# Designing a minibinder against a DeoR-type protein

The site on this target, an HTH deoR-type domain-containing protein from Bacillota, poses a mixed chemical problem. Hydrophobic side chains lie among polar groups and charges of both signs, so a binder must cover nonpolar surface without stranding groups that need water or a hydrogen-bond partner.

Target sequence: MKKERIEEIAELLDKRGKLTLEQLDEHFPNVSQMTIRRDLLQLEQEGRVIRVRGGAMSVKEVQKVSGETYTRKIASQTDEKITIAQKAASLVEENSSIFMDGGTTALYLAKELPDIDIHVFTNGLAVAIELAKKKNMKVTMLGGQVMPENLSTSSPSAKMYFENTNFELAIISASAFTPEDGFSCGSQVEADLLILARKKARSVYMMLDSSKIGKIMPYTFAHLDDINVLITDNNFPPELKAKFAQENIVVM

Starting binder: SKREERLERLREKLRQTKVKLKVAKFDYEEAISANSPEEKIQEIRRKIAYLSEEVQRLIKEIKLAQ

Here is the predicted structure of the unmutated complex.
């Protein structure tokens, strides 16, 4: 009974990617929510599930999304990423120190940026290559082990570097967003880097295409009160725009 | 100190206002490119003028508070 229920929960999560506690209650109407929570805790301890606010996610599904190739990510949401890159480039000023992440939206920004006198710090290989083509830019590449999903680096040494570095601006992106759970990604190492970068920046600009809205990844690295500007595409929901305005966030 | 806290709040407001001005200028160029109605274009121009004045007011206030 217990083992059979726990396996059914795991299989259901693997099939659907995520489930709320409410959805699990509907599927198991004769089981208390306390029992469901205990089952999810056991599955999490076994490394099969990631508990999130109001539910749980399949580890297999998180690993599948996190393993999406960089080439495929570049080719997705192309018009939205071009729009975001054009908007973000219009906000960058000369004589700035900027952190840019290694995501594919950041690559579109790197291509769109004018050849101006700025110093960019990045952990993105493709981002650094593109920016290095600009004659008036200084580009500092943060080293470490390359993660193929974003062609980006991460390591404990990057953390030490950030402790002695300050940015006027961090321009970063997220794999997922909800108002309740904030901006999230699928890698703890990536989230730790983004948290540090945003804390070392005077201002934080978040790039988010509308396809990321309503999604949740395991590792939240920022909430609404951690950012100053949201840079998004033309499909951003008007009702969310009002919520961002209530938090004094400029939506572009 | 209270003086330093006030200066930081003013600098933050200045940064935010400068961003709003840049966004309004971007919206102006988009409206021109899309051949938007004249009234929409003039509304954006009024917003740019207001934000430009606000930037100058904040710069002056920060200078006086230093």
């Amino acid at each position: 009974m217990k083992k059979e229920r726990i396996e059914e929960i795991a299989e259901l999560l693997d099939k659907r990617g995520k489930l709320t506690l409410e959805q699990l209650d509907e599927h198991f109407p004769n089981v208390s929510q306390m029992t469901i929570r205990r089952d999810l805790l056991q599955l999490e301890q076994e490394g099969r599930v990631i508990r999130v606010r109001g539910g749980a996610m399949s580890v297999k599904e998180v690993q599948k999304v996190s393993g999406e190739t960089y080439t495929r990510k570049i080719a997705s949401q192309t018009d939205e990423k071009i729009t975001i890159a054009q908007k973000a480039a219009s906000l960058v000023e000369e004589n700035s120190s900027i952190f840019m992440d290694g995501g594919t939206t950041a690559l579109y920004l790197a291509k769109e940026l004018p050849d101006i006198d700025i110093h960019v710090f990045t952990n993105g290989l493709a981002v650094a290559i593109e920016l290095a083509k600009k004659k008036n830019m200084k580009v500092t590449m943060l080293g470490g082990q390359v993660m193929p999903e974003n062609l980006s680096t991460s390591s404990p040494s990057a953390k030490m570097y950030f402790e002695n570095t300050n940015f006027e601006l961090a321009i970063i992106s997220a794999s997922a967003f909800t108002p309740e759970d904030g901006f999230s990604c699928g890698s703890q190492v990536e989230a730790d880097l983004l948290i540090l970068a945003r804390k070392k920046a005077r201002s934080v600009y978040m790039m988010l295409d509308s396809s990321k809205i309503g999604k949740i990844m395991p590792y939240t690295f920022a909430h609404l009160d951690d950012i100053n500007v949201l840079i998004t595409d033309n499909n951003f929901p008007p009702e969310l725009k009002a919520k961002f305005a209530q938090e004094n966030i400029v939506v572009m | 100190s209270k003086r330093e806290e006030r200066l930081e709040r003013l600098r933050e407001k200045l940064r935010q206002t400068k961003v709003k001005l840049k966004v309004a200028k971007f919206d102006y160029e988009e409206a021109i490119s899309a051949n938007s109605p004249e009234e929409k274009i003039q509304e954006i121009r009024r917003k740019i003028a207001y934000l430009s004045e606000e930037v100058q007011r904040l710069i002056k206030e920060i200078k006086l508070a230093q």

All structures and binding effects here are computed, and none is measured. Each variant is compared with the reference, the best design up to that point. Below, residues numbered up to 66 are the binder's, and higher numbers are the target's. The binder meets the target with its first helix.

## V23->I

Q: V23 rests against the target's M252. Is V23->I predicted to hurt binding?

A: Yes, badly, and no reliable complex emerges. The extra carbon may not fit here.

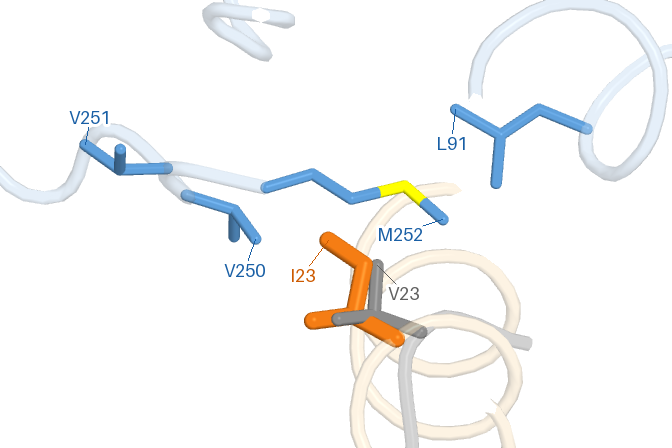
V23->I near L91, V250 and M252, with the old side chain gray, the new one orange and target residues blue. Only one of the repeated predictions is pictured each time, with dashes for its possible hydrogen bonds; only those that persist from model to model count as bonds in the text.

## F26->Y

Q: F26 lies against Q86, K87, S90 and M252. With F26->Y, would the modelled binder hold on more firmly?

A: No, about as firmly as before, so the reference stays. Tyrosine keeps all but the Q86 contact, while V23 gains V250 and V19 loses it. The added hydroxyl seems to offer nothing.

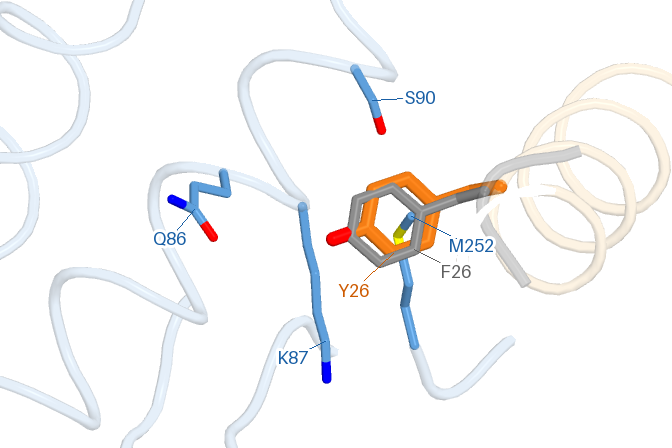
F26->Y beside Q86, K87, S90 and M252.

## K20->L

Q: K20 leans on V250. Going by predictions, would I regret ordering K20->L?

A: No, predicted binding improves, and this becomes the reference. Leucine touches the same valine, probably covering it better and without bringing a charge near nonpolar surface.

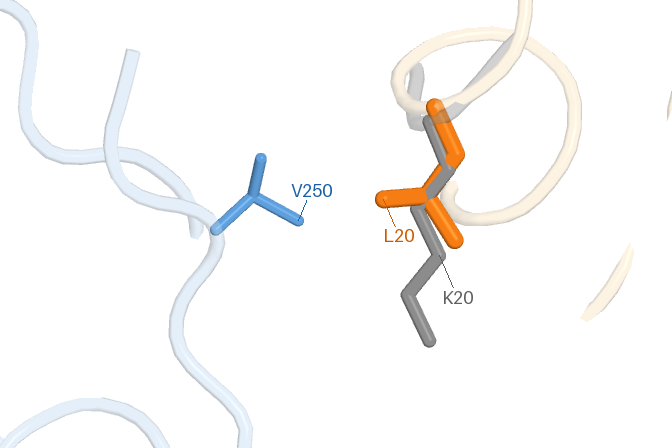
K20->L beside V250.

## Q16->K/K18->R/K22->P

Q: Q16 hydrogen-bonds to N248, and K18 grazes E93. K22 touches L91 and E93, hydrogen-bonding to the former's backbone and forming a salt bridge with the latter. Does Q16->K/K18->R/K22->P give the target a stronger predicted partner?

A: No, a far weaker one, with no dependable pose. Proline is a likely suspect, since it disrupts helices and cannot make lysine's bonds, but no replacement is isolated.

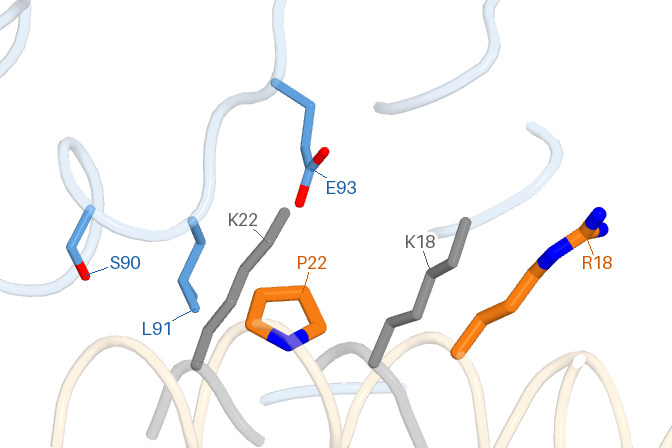
K22->P and K18->R near S90, L91 and E93.

## F26->Y

Q: With L20 in place, F26 still touches Q86, K87, S90 and M252. Does F26->Y hurt computed binding here?

A: Yes, it does. Q86 again drops out of contact, but that also happened in the earlier tie, so the contacts do not explain the difference.

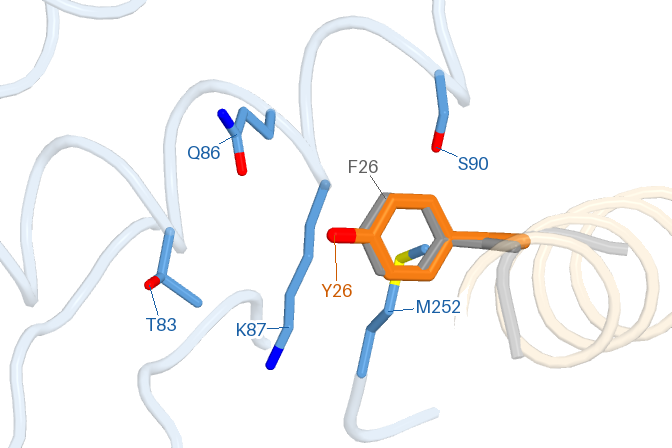
F26->Y beside T83, Q86, K87, S90 and M252.

## L20->T/K22->T/F26->W

Q: L20 covers V250, K22 bonds to L91 and E93, and F26 spans the patch around S90. Would L20->T/K22->T/F26->W tighten the predicted grip?

A: No, it loosens greatly, and the binder finds no convincing placement. Threonine is short and a poor helix former, and tryptophan is bulky; any of the three could be responsible.

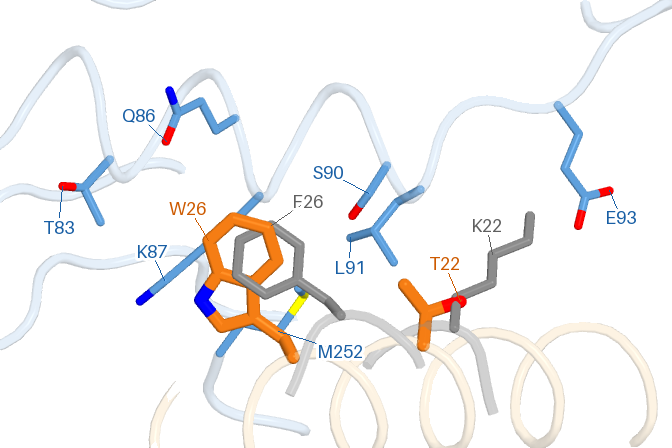
F26->W and K22->T near Q86, K87, S90, L91, E93 and M252.

## E12->L/R15->P/F26->Y

Q: E12 hydrogen-bonds to N228, R15 lies against R202, and F26 sits by S90 and M252. Would I regret ordering E12->L/R15->P/F26->Y?

A: Probably; predicted binding gets much worse, with no trustworthy pose. Leucine cannot make glutamate's hydrogen bond and proline may kink the helix, though their effects cannot be separated from tyrosine's.

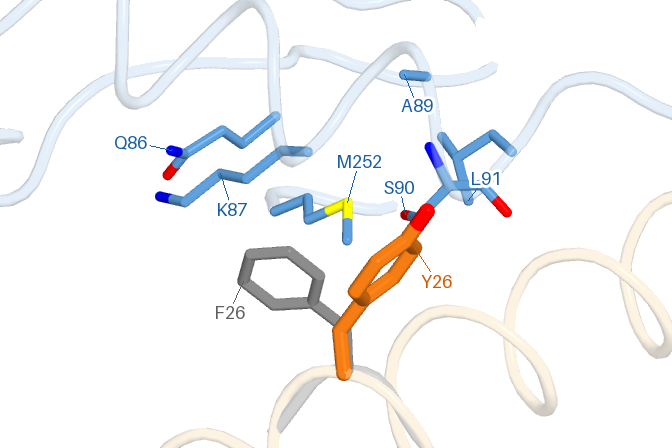
F26->Y near Q86, K87, S90 and M252, with the variant laid onto the earlier design's pose.

## L20->F

Q: L20 sits on V250. Does L20->F make a stronger partner in the model?

A: No, a much weaker one that does not dock reliably. Hydrophobicity alone seems insufficient, and the rigid ring may be too large.

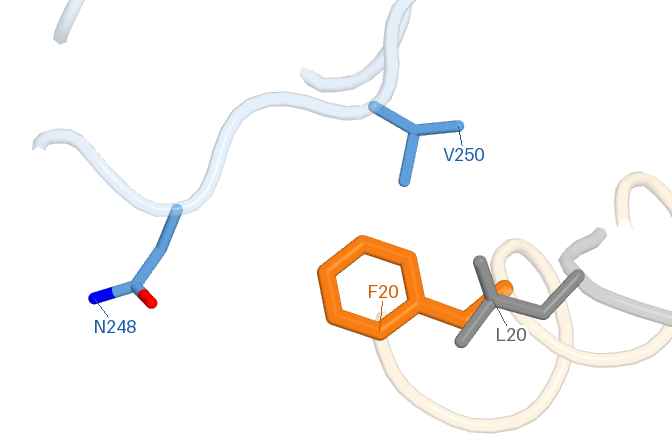
L20->F near N248 and V250.

## V23->I

Q: V23 also contacts M252 in the L20 reference. Does V23->I hurt predicted binding in this setting?

A: Yes, severely. Isoleucine reaches M252, but Q16 loses its hydrogen bonds to N248. The larger side chain may nudge the helix out of place.

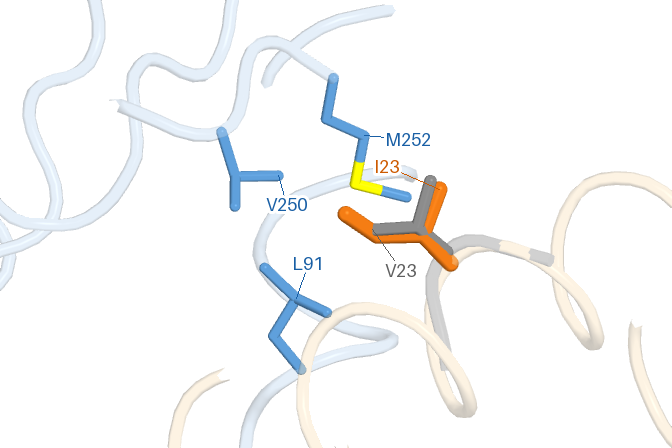
V23->I near L91, V250 and M252.

## R15->Q

Q: R15 lies against R202, although both are positive. Would R15->Q give a firmer modelled hold?

A: No, a far less firm one. Glutamine makes no lasting target contact, and Q16 loses a hydrogen bond to N248. Arginines can stack despite their charges, and that packing may outweigh the repulsion.

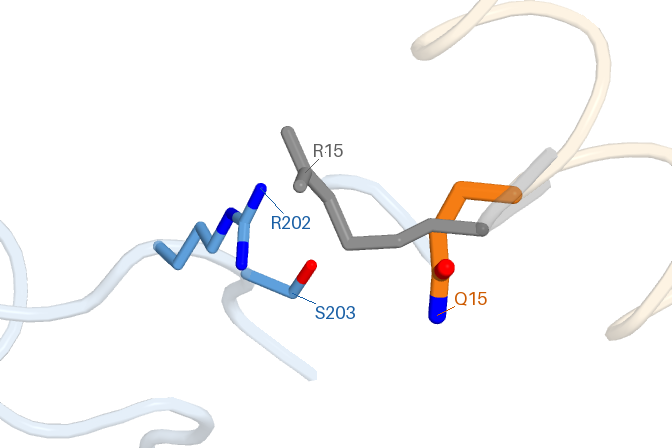
R15->Q near R202 and S203.

## Q16->L

Q: Q16 hydrogen-bonds to N248, including its backbone. Is Q16->L an order I'd regret?

A: Probably; computed binding gets worse. Leucine only brushes V250 and cannot hydrogen-bond through its side chain, which likely explains the loss.

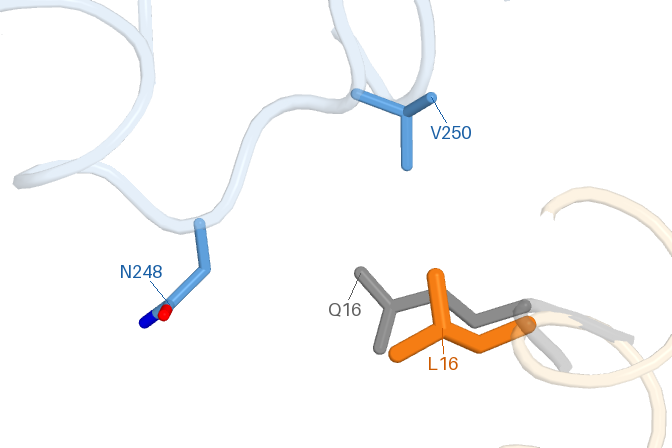
Q16->L near N248 and V250.

## R15->K/L20->M/K22->E

Q: R15 touches R202, L20 touches V250, and K22 bonds to L91 and E93. Does R15->K/L20->M/K22->E offer a stronger predicted partner?

A: No, a far weaker one, lacking a credible pose. Glutamate facing E93 would turn attraction into repulsion, but the other replacements may contribute.

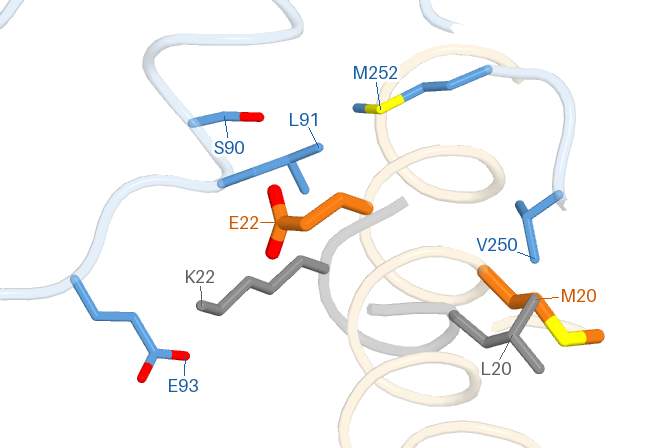
K22->E and L20->M near L91, E93, V250 and M252.

## E8->D

Q: E8 just grazes R202. Is E8->D expected to hurt binding?

A: Yes, it is. Aspartate keeps no steady target contact, and Q16 loses a hydrogen bond to N248. Shorter reach or a less stable helix could be the cause.

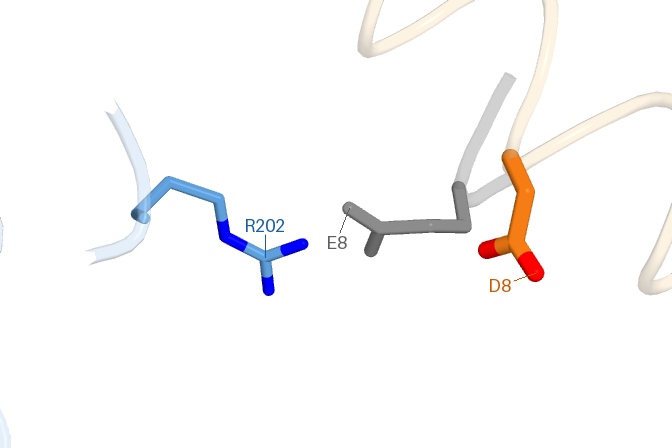
E8->D near R202.

## Q16->R/K22->R/Q56->E

Q: Q16 bonds to N248, K22 bonds to L91 and E93, and Q56, on the second helix, has no regular target contact. Would Q16->R/K22->R/Q56->E hold the target more firmly in the model?

A: Yes, predicted binding is firmer, and this becomes the reference. R16 hydrogen-bonds to N248, though no longer to its backbone, and also rests on V250. R22 keeps the L91 packing and the E93 salt bridge, while its backbone partner shifts to S90. E56 stays out of contact. Arginine's ability to both pack and bond may help, but no single replacement can be credited.

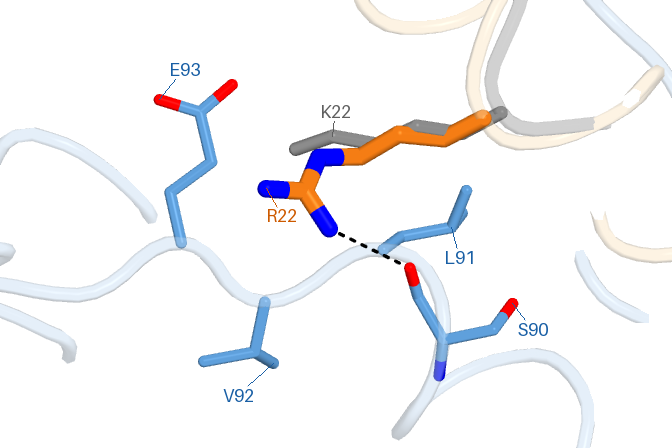
K22->R beside S90, L91, V92 and E93.

## R22->L

Q: R22 touches L91, bonds to the S90 backbone and pairs with E93. Would I regret ordering R22->L?

A: Probably; predicted binding falls sharply. Leucine retains only L91, while R15 loses its packing on R202 and F26 loses Q86. New contacts from K18 to E93, R15 to S203 and V19 to L91 do not compensate, suggesting that polar bonds at position 22 help seat the helix.

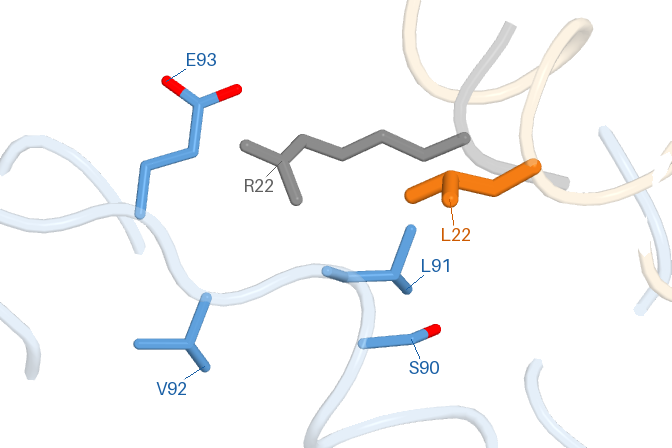
R22->L beside S90, L91, V92 and E93.

## V19->S

Q: V19 nestles against V250. Does V19->S yield a stronger computed partner?

A: No, a much weaker one, whose placement is uncertain. Small, polar serine probably leaves this hydrophobic surface poorly covered.

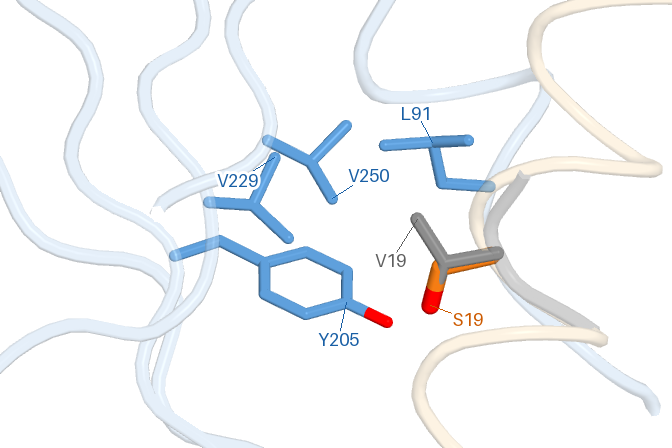
V19->S near L91, Y205, V229 and V250, with the variant laid onto the earlier design's pose.

## The final design

The best design carries Q16->R/K20->L/K22->R/Q56->E. It is predicted to bind far better than the start, with a confidently modelled interface.

Final binder: SKREERLERLREKLRRTKVLLRVAKFDYEEAISANSPEEKIQEIRRKIAYLSEEVERLIKEIKLAQ

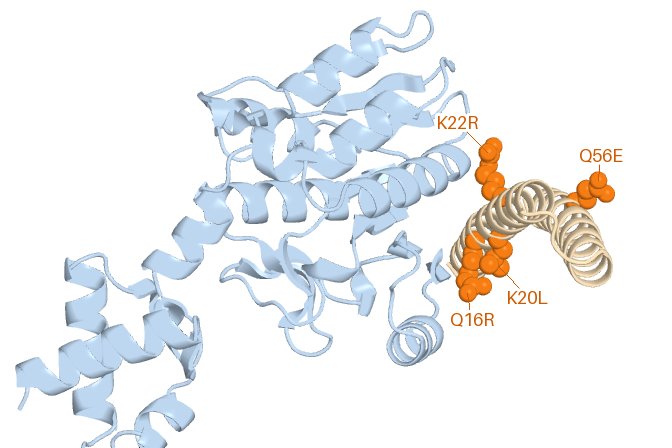
The final complex, with the target pale blue, the binder pale orange and side chains that differ from the start as orange spheres.

## What this target wants

The predictions favor a helix with a closely fitted nonpolar face: V19 and L20 on the target's V250, V23 on M252, and F26 across Q86, K87, S90 and M252. Around it they favor long polar side chains: arginine at 15 against R202, a hydrogen-bonding residue at 16 for N248, and a positive residue at 22 that reaches both E93 and the nearby backbone.

They disfavor extra bulk (isoleucine at 23, phenylalanine at 20), serine at 19, glutamine at 15, aspartate at 8, and leucine at 16 or 22. Tyrosine at 26 is neutral at best. Proline in this helix and a negative charge facing E93 also look unfavorable, although both appear only alongside other replacements.